# Side-chain replacements in a minibinder against CheX

The starting design is a 74-residue, three-helix minibinder set against the chemotaxis protein CheX from Pseudonocardiaceae.

Target sequence: MTEALPVPKQVRDVLSDLLGREVTVNITDPPSADQPVVAVYQHNDTKLAGVIGFTLQLAANTAAATGLVPPGGAEACVEDGELSPLLTDILGEVCNILTGLFNTAGGPHVKFHELHTDAGSVPSDARSHLASLGGRLDLTVDIGGYKGGTLSIVVPLI

Starting design: MRRRIFRRMRERFVRYLSKDWTLEELHEILEVIAEQYDFYLDKGDKENADFIEELMGLTIEKIEEVVEEKEESQ

Folding the sequences together gives this model.
Amino acid sequence: MTEALPVPKQVRDVLSDLLGREVTVNITDPPSADQPVVAVYQHNDTKLAGVIGFTLQLAANTAAATGLVPPGGAEACVEDGELSPLLTDILGEVCNILTGLFNTAGGPHVKFHELHTDAGSVPSDARSHLASLGGRLDLTVDIGGYKGGTLSIVVPLI
Amino acid sequence: MRRRIFRRMRERFVRYLSKDWTLEELHEILEVIAEQYDFYLDKGDKENADFIEELMGLTIEKIEEVVEEKEESQ
Repeated sequence: MTEALPVPKQVRDVLSDLLGREVTVNITDPPSADQPVVAVYQHNDTKLAGVIGFTLQLAANTAAATGLVPPGGAEACVEDGELSPLLTDILGEVCNILTGLFNTAGGPHVKFHELHTDAGSVPSDARSHLASLGGRLDLTVDIGGYKGGTLSIVVPLI
Repeated sequence: MRRRIFRRMRERFVRYLSKDWTLEELHEILEVIAEQYDFYLDKGDKENADFIEELMGLTIEKIEEVVEEKEESQ
């Protein structure tokens, strides 16, 4: 069984197409900033397939851009320290679309399992993988007209 | 894939527009839509551009509704 990480260009292109905006990504070190927003991906047998972590700012701005919410709506969530129900719902759809980043030809099926918007709700195995140093791609993400943040994609080591 | 996503996005957007927005706020929303429309047009992405154009139309209809409500109140 092989878990493959996407390349930065794949991430940029999926986000740019989805958001309808210029997106710039750059490889960076594993983040020093908290990533409280976590999407969990699983195989059909419920084993962990991957995890995507977002800083709150990136989560809010990605959702807002997708949902055609002006940047001020994302700024309000960041000031509040949490995503609104609207932006959470939109981000869930985004994360479902991002499932494609985990698909490999001939590999096991991957599905989006759940979005966690509170760090305390993140399952321990997902949190442990986000803290690991292997099997990861860490990106800074800039969104035209909105604010950016960091995005981390982590897959289990085989 | 995009068509299923478009249907969900449209439904959510209609609900979003149903809030009590001021005209200034609606014009901000329209501005965001116009920027995204232009991006897809520049890219030659007709499918996304057509979808965004539909959302633009819904926003313009909401603006007209709000303007008419204000005129009836005067």

Binder helix 1 lies along the target's L86, I90 and I97, with R8 and R12 forming salt bridges to an acidic patch at D89 and E93. Helix 2 spans two target loops: I29, V32 and I33 meet the one carrying L68 and P70, while E35, Q36, F39, Y40 and K43 engage the stretch from D17 to E22. The target's L68 also touches F13 of helix 1 and L55 of helix 3.

All structures and binding effects here come from computational prediction, not measurement. Each round tests one replacement in the baseline, meaning the best design so far.

## Round 1: M9L

M9, in binder helix 1, only grazes the target's T66. The M9L change seems to hurt predicted binding, so the baseline keeps methionine. L9 grazes T66 in the same way, and the contacts do not explain the loss.

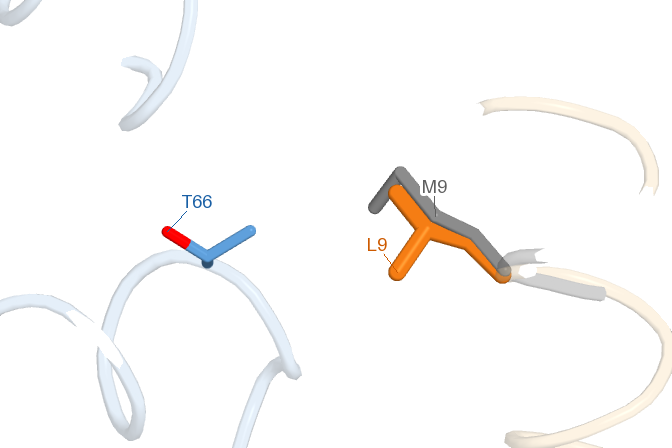
M9L beside the target's T66, with the old side chain in gray, the new one in orange and the target in blue. In every panel, a dashed line is a polar contact in that particular model; the discussion ignores those that don't recur across predictions.

## Round 2: Q36R

Q36, in helix 2, hydrogen-bonds to the target backbone at L19 and A65 and rests against G20 and L68. With Q36R in place, the binder is predicted to outbind the baseline, and this variant becomes the new baseline.

R36 hydrogen-bonds to the backbone of L18, A65 and T66 and lies against L19, G20 and L68. These backbone partners sit near the ends of two target helices, where carbonyl oxygens are often free. Arginine's reach, positive charge and multiple donors probably suit such a site, enough to outweigh the loss of a backbone hydrogen bond between the binder's V32 and the target's R21.

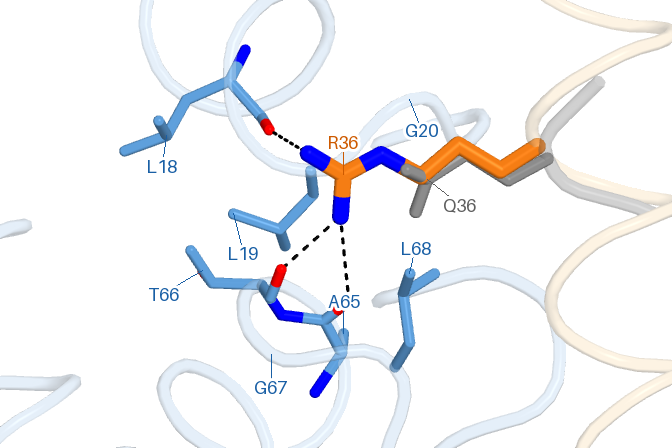
Q36R among the target's L18, L19, G20, A65, T66, G67 and L68.

## Round 3: I29G

I29, in helix 2, sits against the target's P70. The I29G variant is predicted to bind far less strongly than the baseline and is dropped.

G29 hardly reaches P70, and a new contact between the binder's R8 and the target's E93 does not compensate. Glycine removes the nonpolar cover for the proline ring and also tends to destabilize helices; either could contribute.

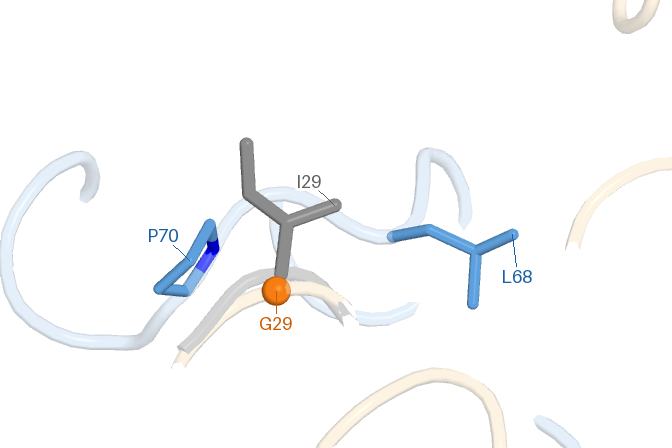
I29G near the target's L68 and P70.

## Round 4: I33V

I33, one turn along helix 2, contacts the target's L68. The I33V change seems to help predicted binding, and the baseline now carries both Q36R and I33V.

V33 still contacts L68, while the binder's R8 settles against the target's E93. That R8 contact also appeared with I29G, so it is a weak explanation. Valine keeps isoleucine's branched shape with one carbon fewer, which may let L68 nestle more comfortably among the surrounding binder side chains.

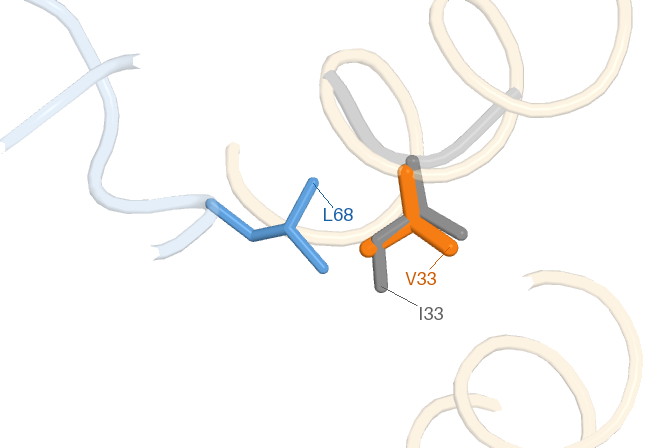
I33V against the target's L68.

## Round 5: I5S

I5, in helix 1, touches the target's I97. With I5S in place, the binder appears to match the baseline in predicted binding, and I5 stays.

S5 has no lasting partner on the target. Elsewhere, the binder's M9 gains a contact with L68, and its K43 loses the salt bridge to D17. The I97 contact may be too peripheral to matter much, or these shifts may offset each other.

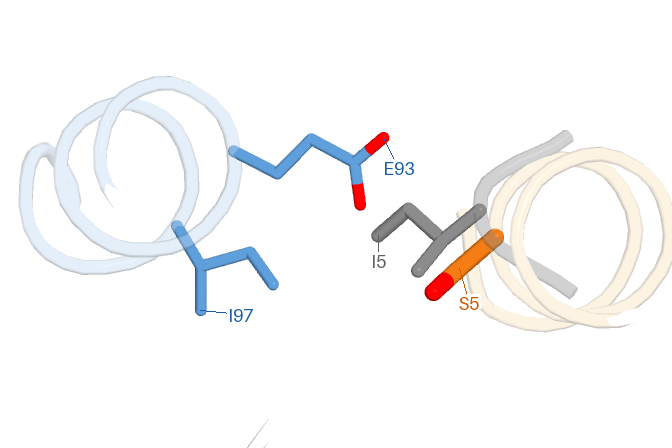
I5S near the target's E93 and I97.

## Round 6: V67A

V67, in binder helix 3, makes no consistent contact with the target. The V67A variant is expected to bind about as strongly as the baseline and is not kept. Alanine also stays clear of the target, which probably explains why the trimming goes unnoticed.

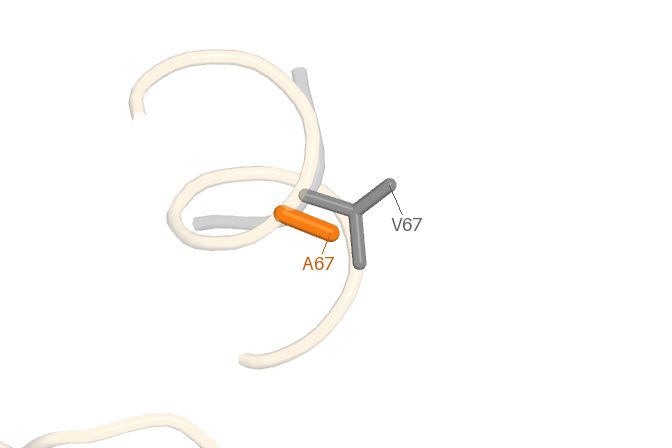
V67A, with no target residue close enough to draw.

## Round 7: V33M

The baseline's V33 rests against the target's L68. The V33M change seems to hurt predicted binding badly, so valine stays.

M33 also touches L68, so the identity of the partner does not explain the drop. Valine ranks above isoleucine here and methionine far below valine, suggesting a tight space that favors a short, branched side chain over a long, flexible one.

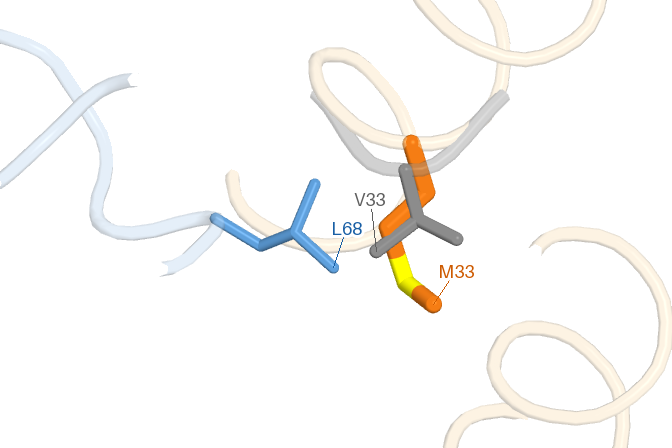
V33M against the target's L68.

## Round 8: E35D

E35, in helix 2, forms a salt bridge with the target's R21. With E35D in place, the modelled binder matches the baseline, which keeps E35. D35 preserves the salt bridge, probably because the flexible arginine can meet a carboxylate on either length of side chain.

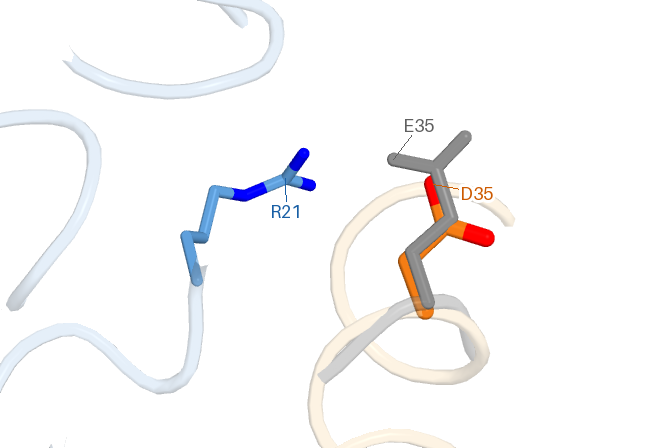
E35D beside the target's R21.

## Round 9: L41K

L41 belongs to helix 2 but does not engage the target. The L41K variant is predicted to bind about as strongly as the baseline and is set aside. K41 finds no partner either, so its added charge apparently has little bearing on the interface.

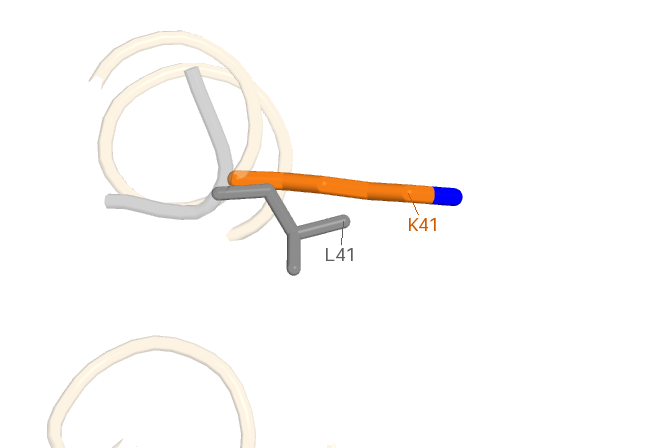
L41K, with no target residue within drawing range.

## Round 10: D42S

Neighboring D42 also lacks a regular target contact. The D42S change seems to do nothing to predicted binding, and D42 stays.

S42 remains out of contact, but the salt bridge between the binder's K43 and the target's D17 disappears. As in round 5, its loss brings no evident penalty, which suggests that it contributes little.

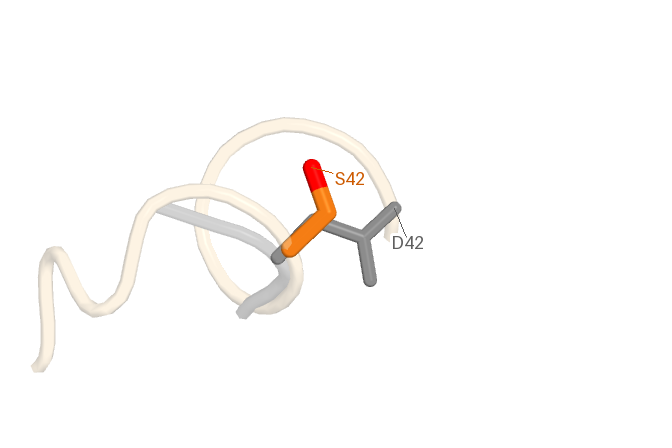
D42S, with no target residue near enough to show.

## Round 11: E72V

E72, near the end of helix 3, has no persistent contact with the target. With E72V in place, predicted binding is level with the baseline, which is unchanged. V72 makes no contact either, so trading charge for a nonpolar group here probably leaves the binding face undisturbed.

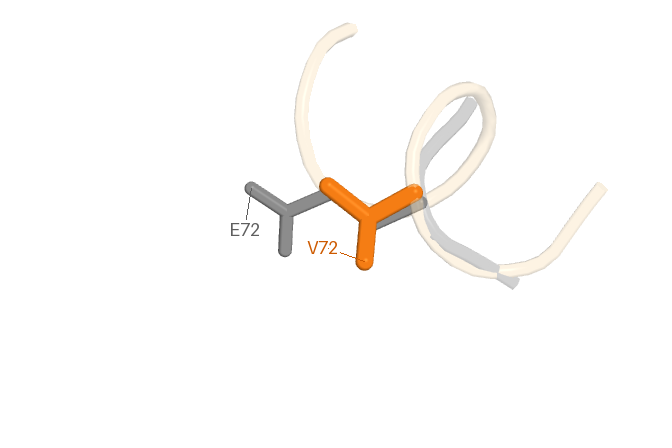
E72V, with no target residue close enough to appear.

## Round 12: F51A

F51, early in helix 3, does not hold any contact with the target. The F51A variant is expected to bind about as strongly as the baseline and is not carried forward. A51 likewise stays off the target. The ring seems unnecessary for the modelled interface, though this says little about its role in the binder's own stability.

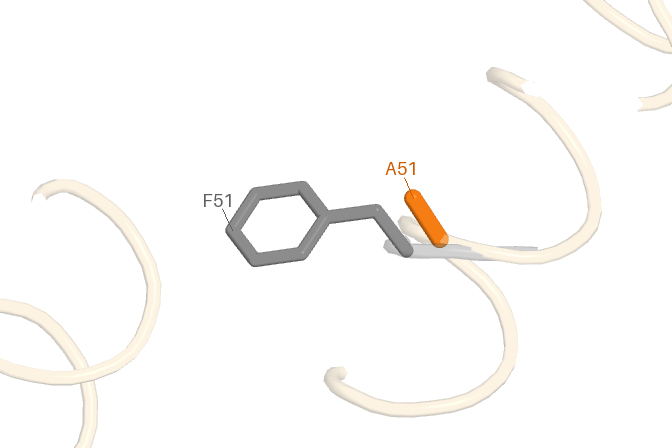
F51A, with no target residue in range to draw.

## Round 13: R2E

In the baseline, R2 of helix 1 forms a salt bridge with the target's D17. The R2E change seems to leave predicted binding where it was, and R2 stays.

E2 has no stable target contact. Near the binder's N-terminus, the side chain can probably turn toward solvent and avoid the like charge of D17.

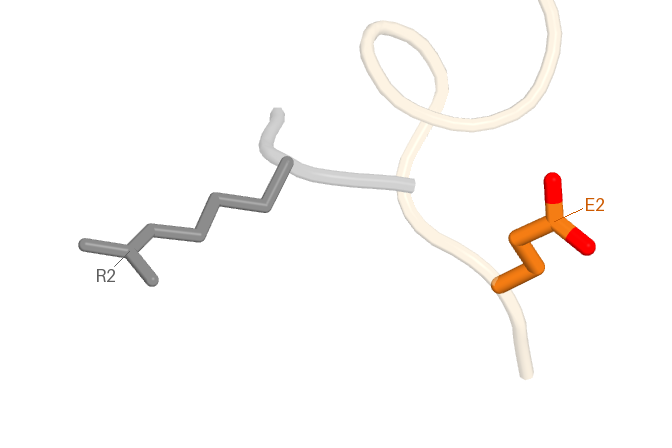
R2E, with the old binder laid onto the new pose and no target residue close enough to draw.

## Round 14: M9H

M9 still makes only a glancing contact with the target's T66. With M9H in place, the binder is predicted to match the baseline, so methionine remains.

H9 hydrogen-bonds to the target's E93. The new bond may merely repay the cost of taking polar groups out of water. Why histidine is tolerated here while leucine is not remains unclear.

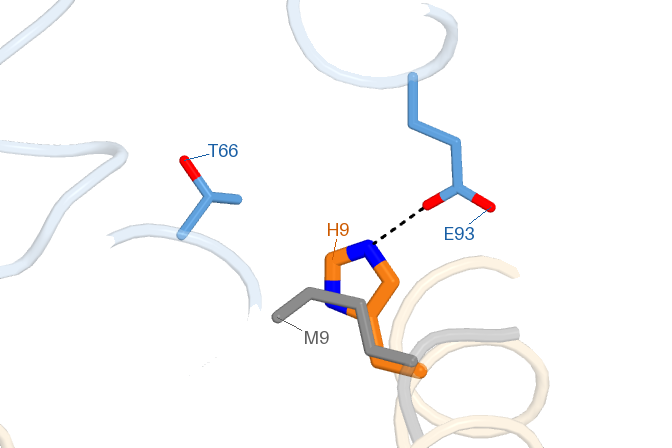
M9H near the target's T66 and E93.

## Round 15: R2H

The baseline's R2 pairs with the target's D17. The R2H variant is computed to bind about as strongly as the baseline and is not adopted. H2 makes no lasting contact. Since glutamate and histidine both give up the salt bridge without a clear cost, it appears dispensable.

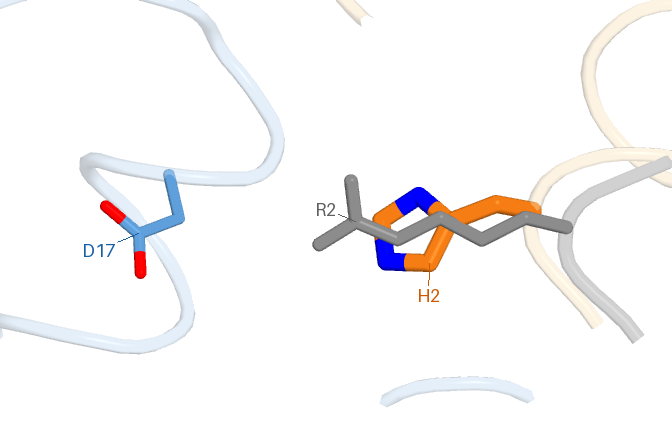
R2H near the target's D17.

## Round 16: R36F

R36 hydrogen-bonds to the target backbone at L18, A65 and T66 and lies against L19, G20 and L68. The R36F change seems to hurt predicted binding severely, and arginine is retained.

The binder adopts another pose, in which F36 meets the target's V69, P70 and L86. Unlike glutamine and arginine, phenylalanine has no side-chain donor for backbone carbonyls. Losing that anchor, perhaps along with the need to fit a rigid ring, probably makes the original placement unfavorable.

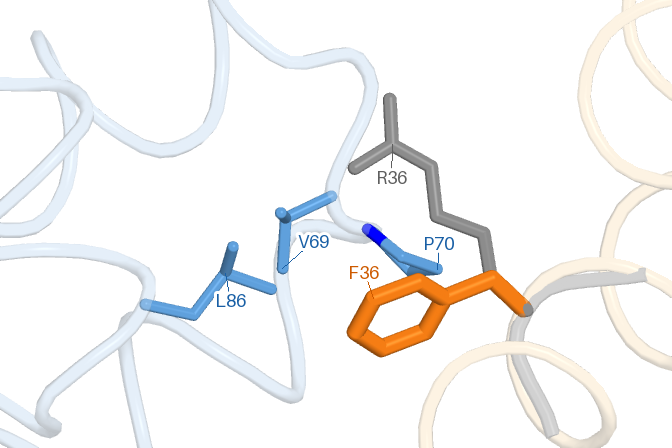
R36F with the target's V69, P70 and L86, the old binder laid onto the new pose.

## Round 17: R8K

R8, in helix 1, lies against the target's E93 and forms a salt bridge with it. With R8K in place, the binder appears to equal the baseline in predicted binding, and R8 stays. K8 keeps both interactions, suggesting that either long, positive side chain can serve.

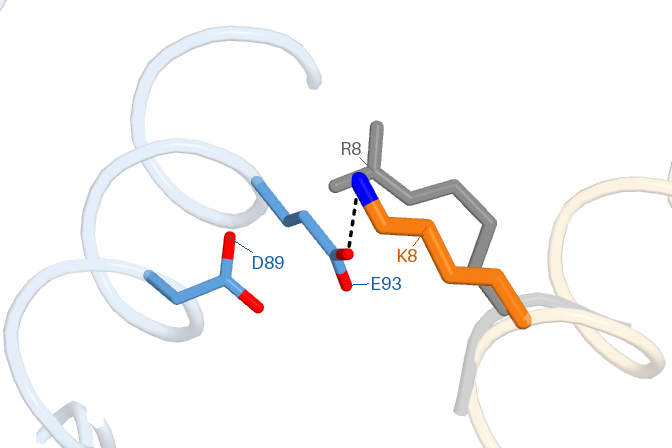
R8K near the target's D89 and E93.

## The final design

The best design carries Q36R and I33V. It is predicted to bind far better than the starting design, and its interface is modelled with confidence.

Final sequence: MRRRIFRRMRERFVRYLSKDWTLEELHEILEVVAERYDFYLDKGDKENADFIEELMGLTIEKIEEVVEEKEESQ

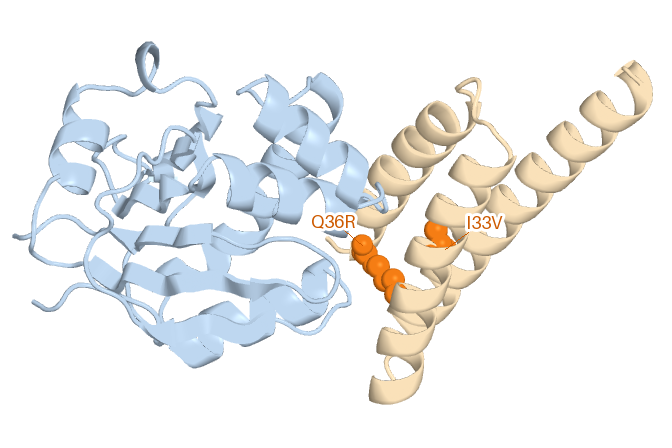
The final complex, with the target in pale blue, the binder in pale orange and the side chains that differ from the start as orange spheres.

## What this target wants from a binder

The predictions favor an interface anchored by binder helix 2. Position 36 does best with a long hydrogen-bond donor, arginine over glutamine, reaching the target backbone at L18, A65 and T66. Position 33 prefers a compact, branched side chain, valine over isoleucine, against the target's L68. Position 29 appears to need nonpolar bulk over the target's P70, although only glycine was tried in place of isoleucine.

Around this core, the binder's F13, Y16 and V32 cover the target's L68–P70 loop, F39 and Y40 follow its D17–E22 stretch, and R12 reaches its L86, D89 and I90. These contacts persist in the final model, but no round tests them.

The charged pairs that were tested look forgiving. Arginine or lysine serves at binder position 8 opposite E93, and glutamate or aspartate at 35 opposite R21, while the salt bridges to D17 seem optional. The replacements at binder positions 5, 41, 42, 51, 67 and 72 make little predicted difference.

The predictions argue most strongly against phenylalanine at binder position 36, methionine at 33 and glycine at 29, and less sharply against leucine at 9.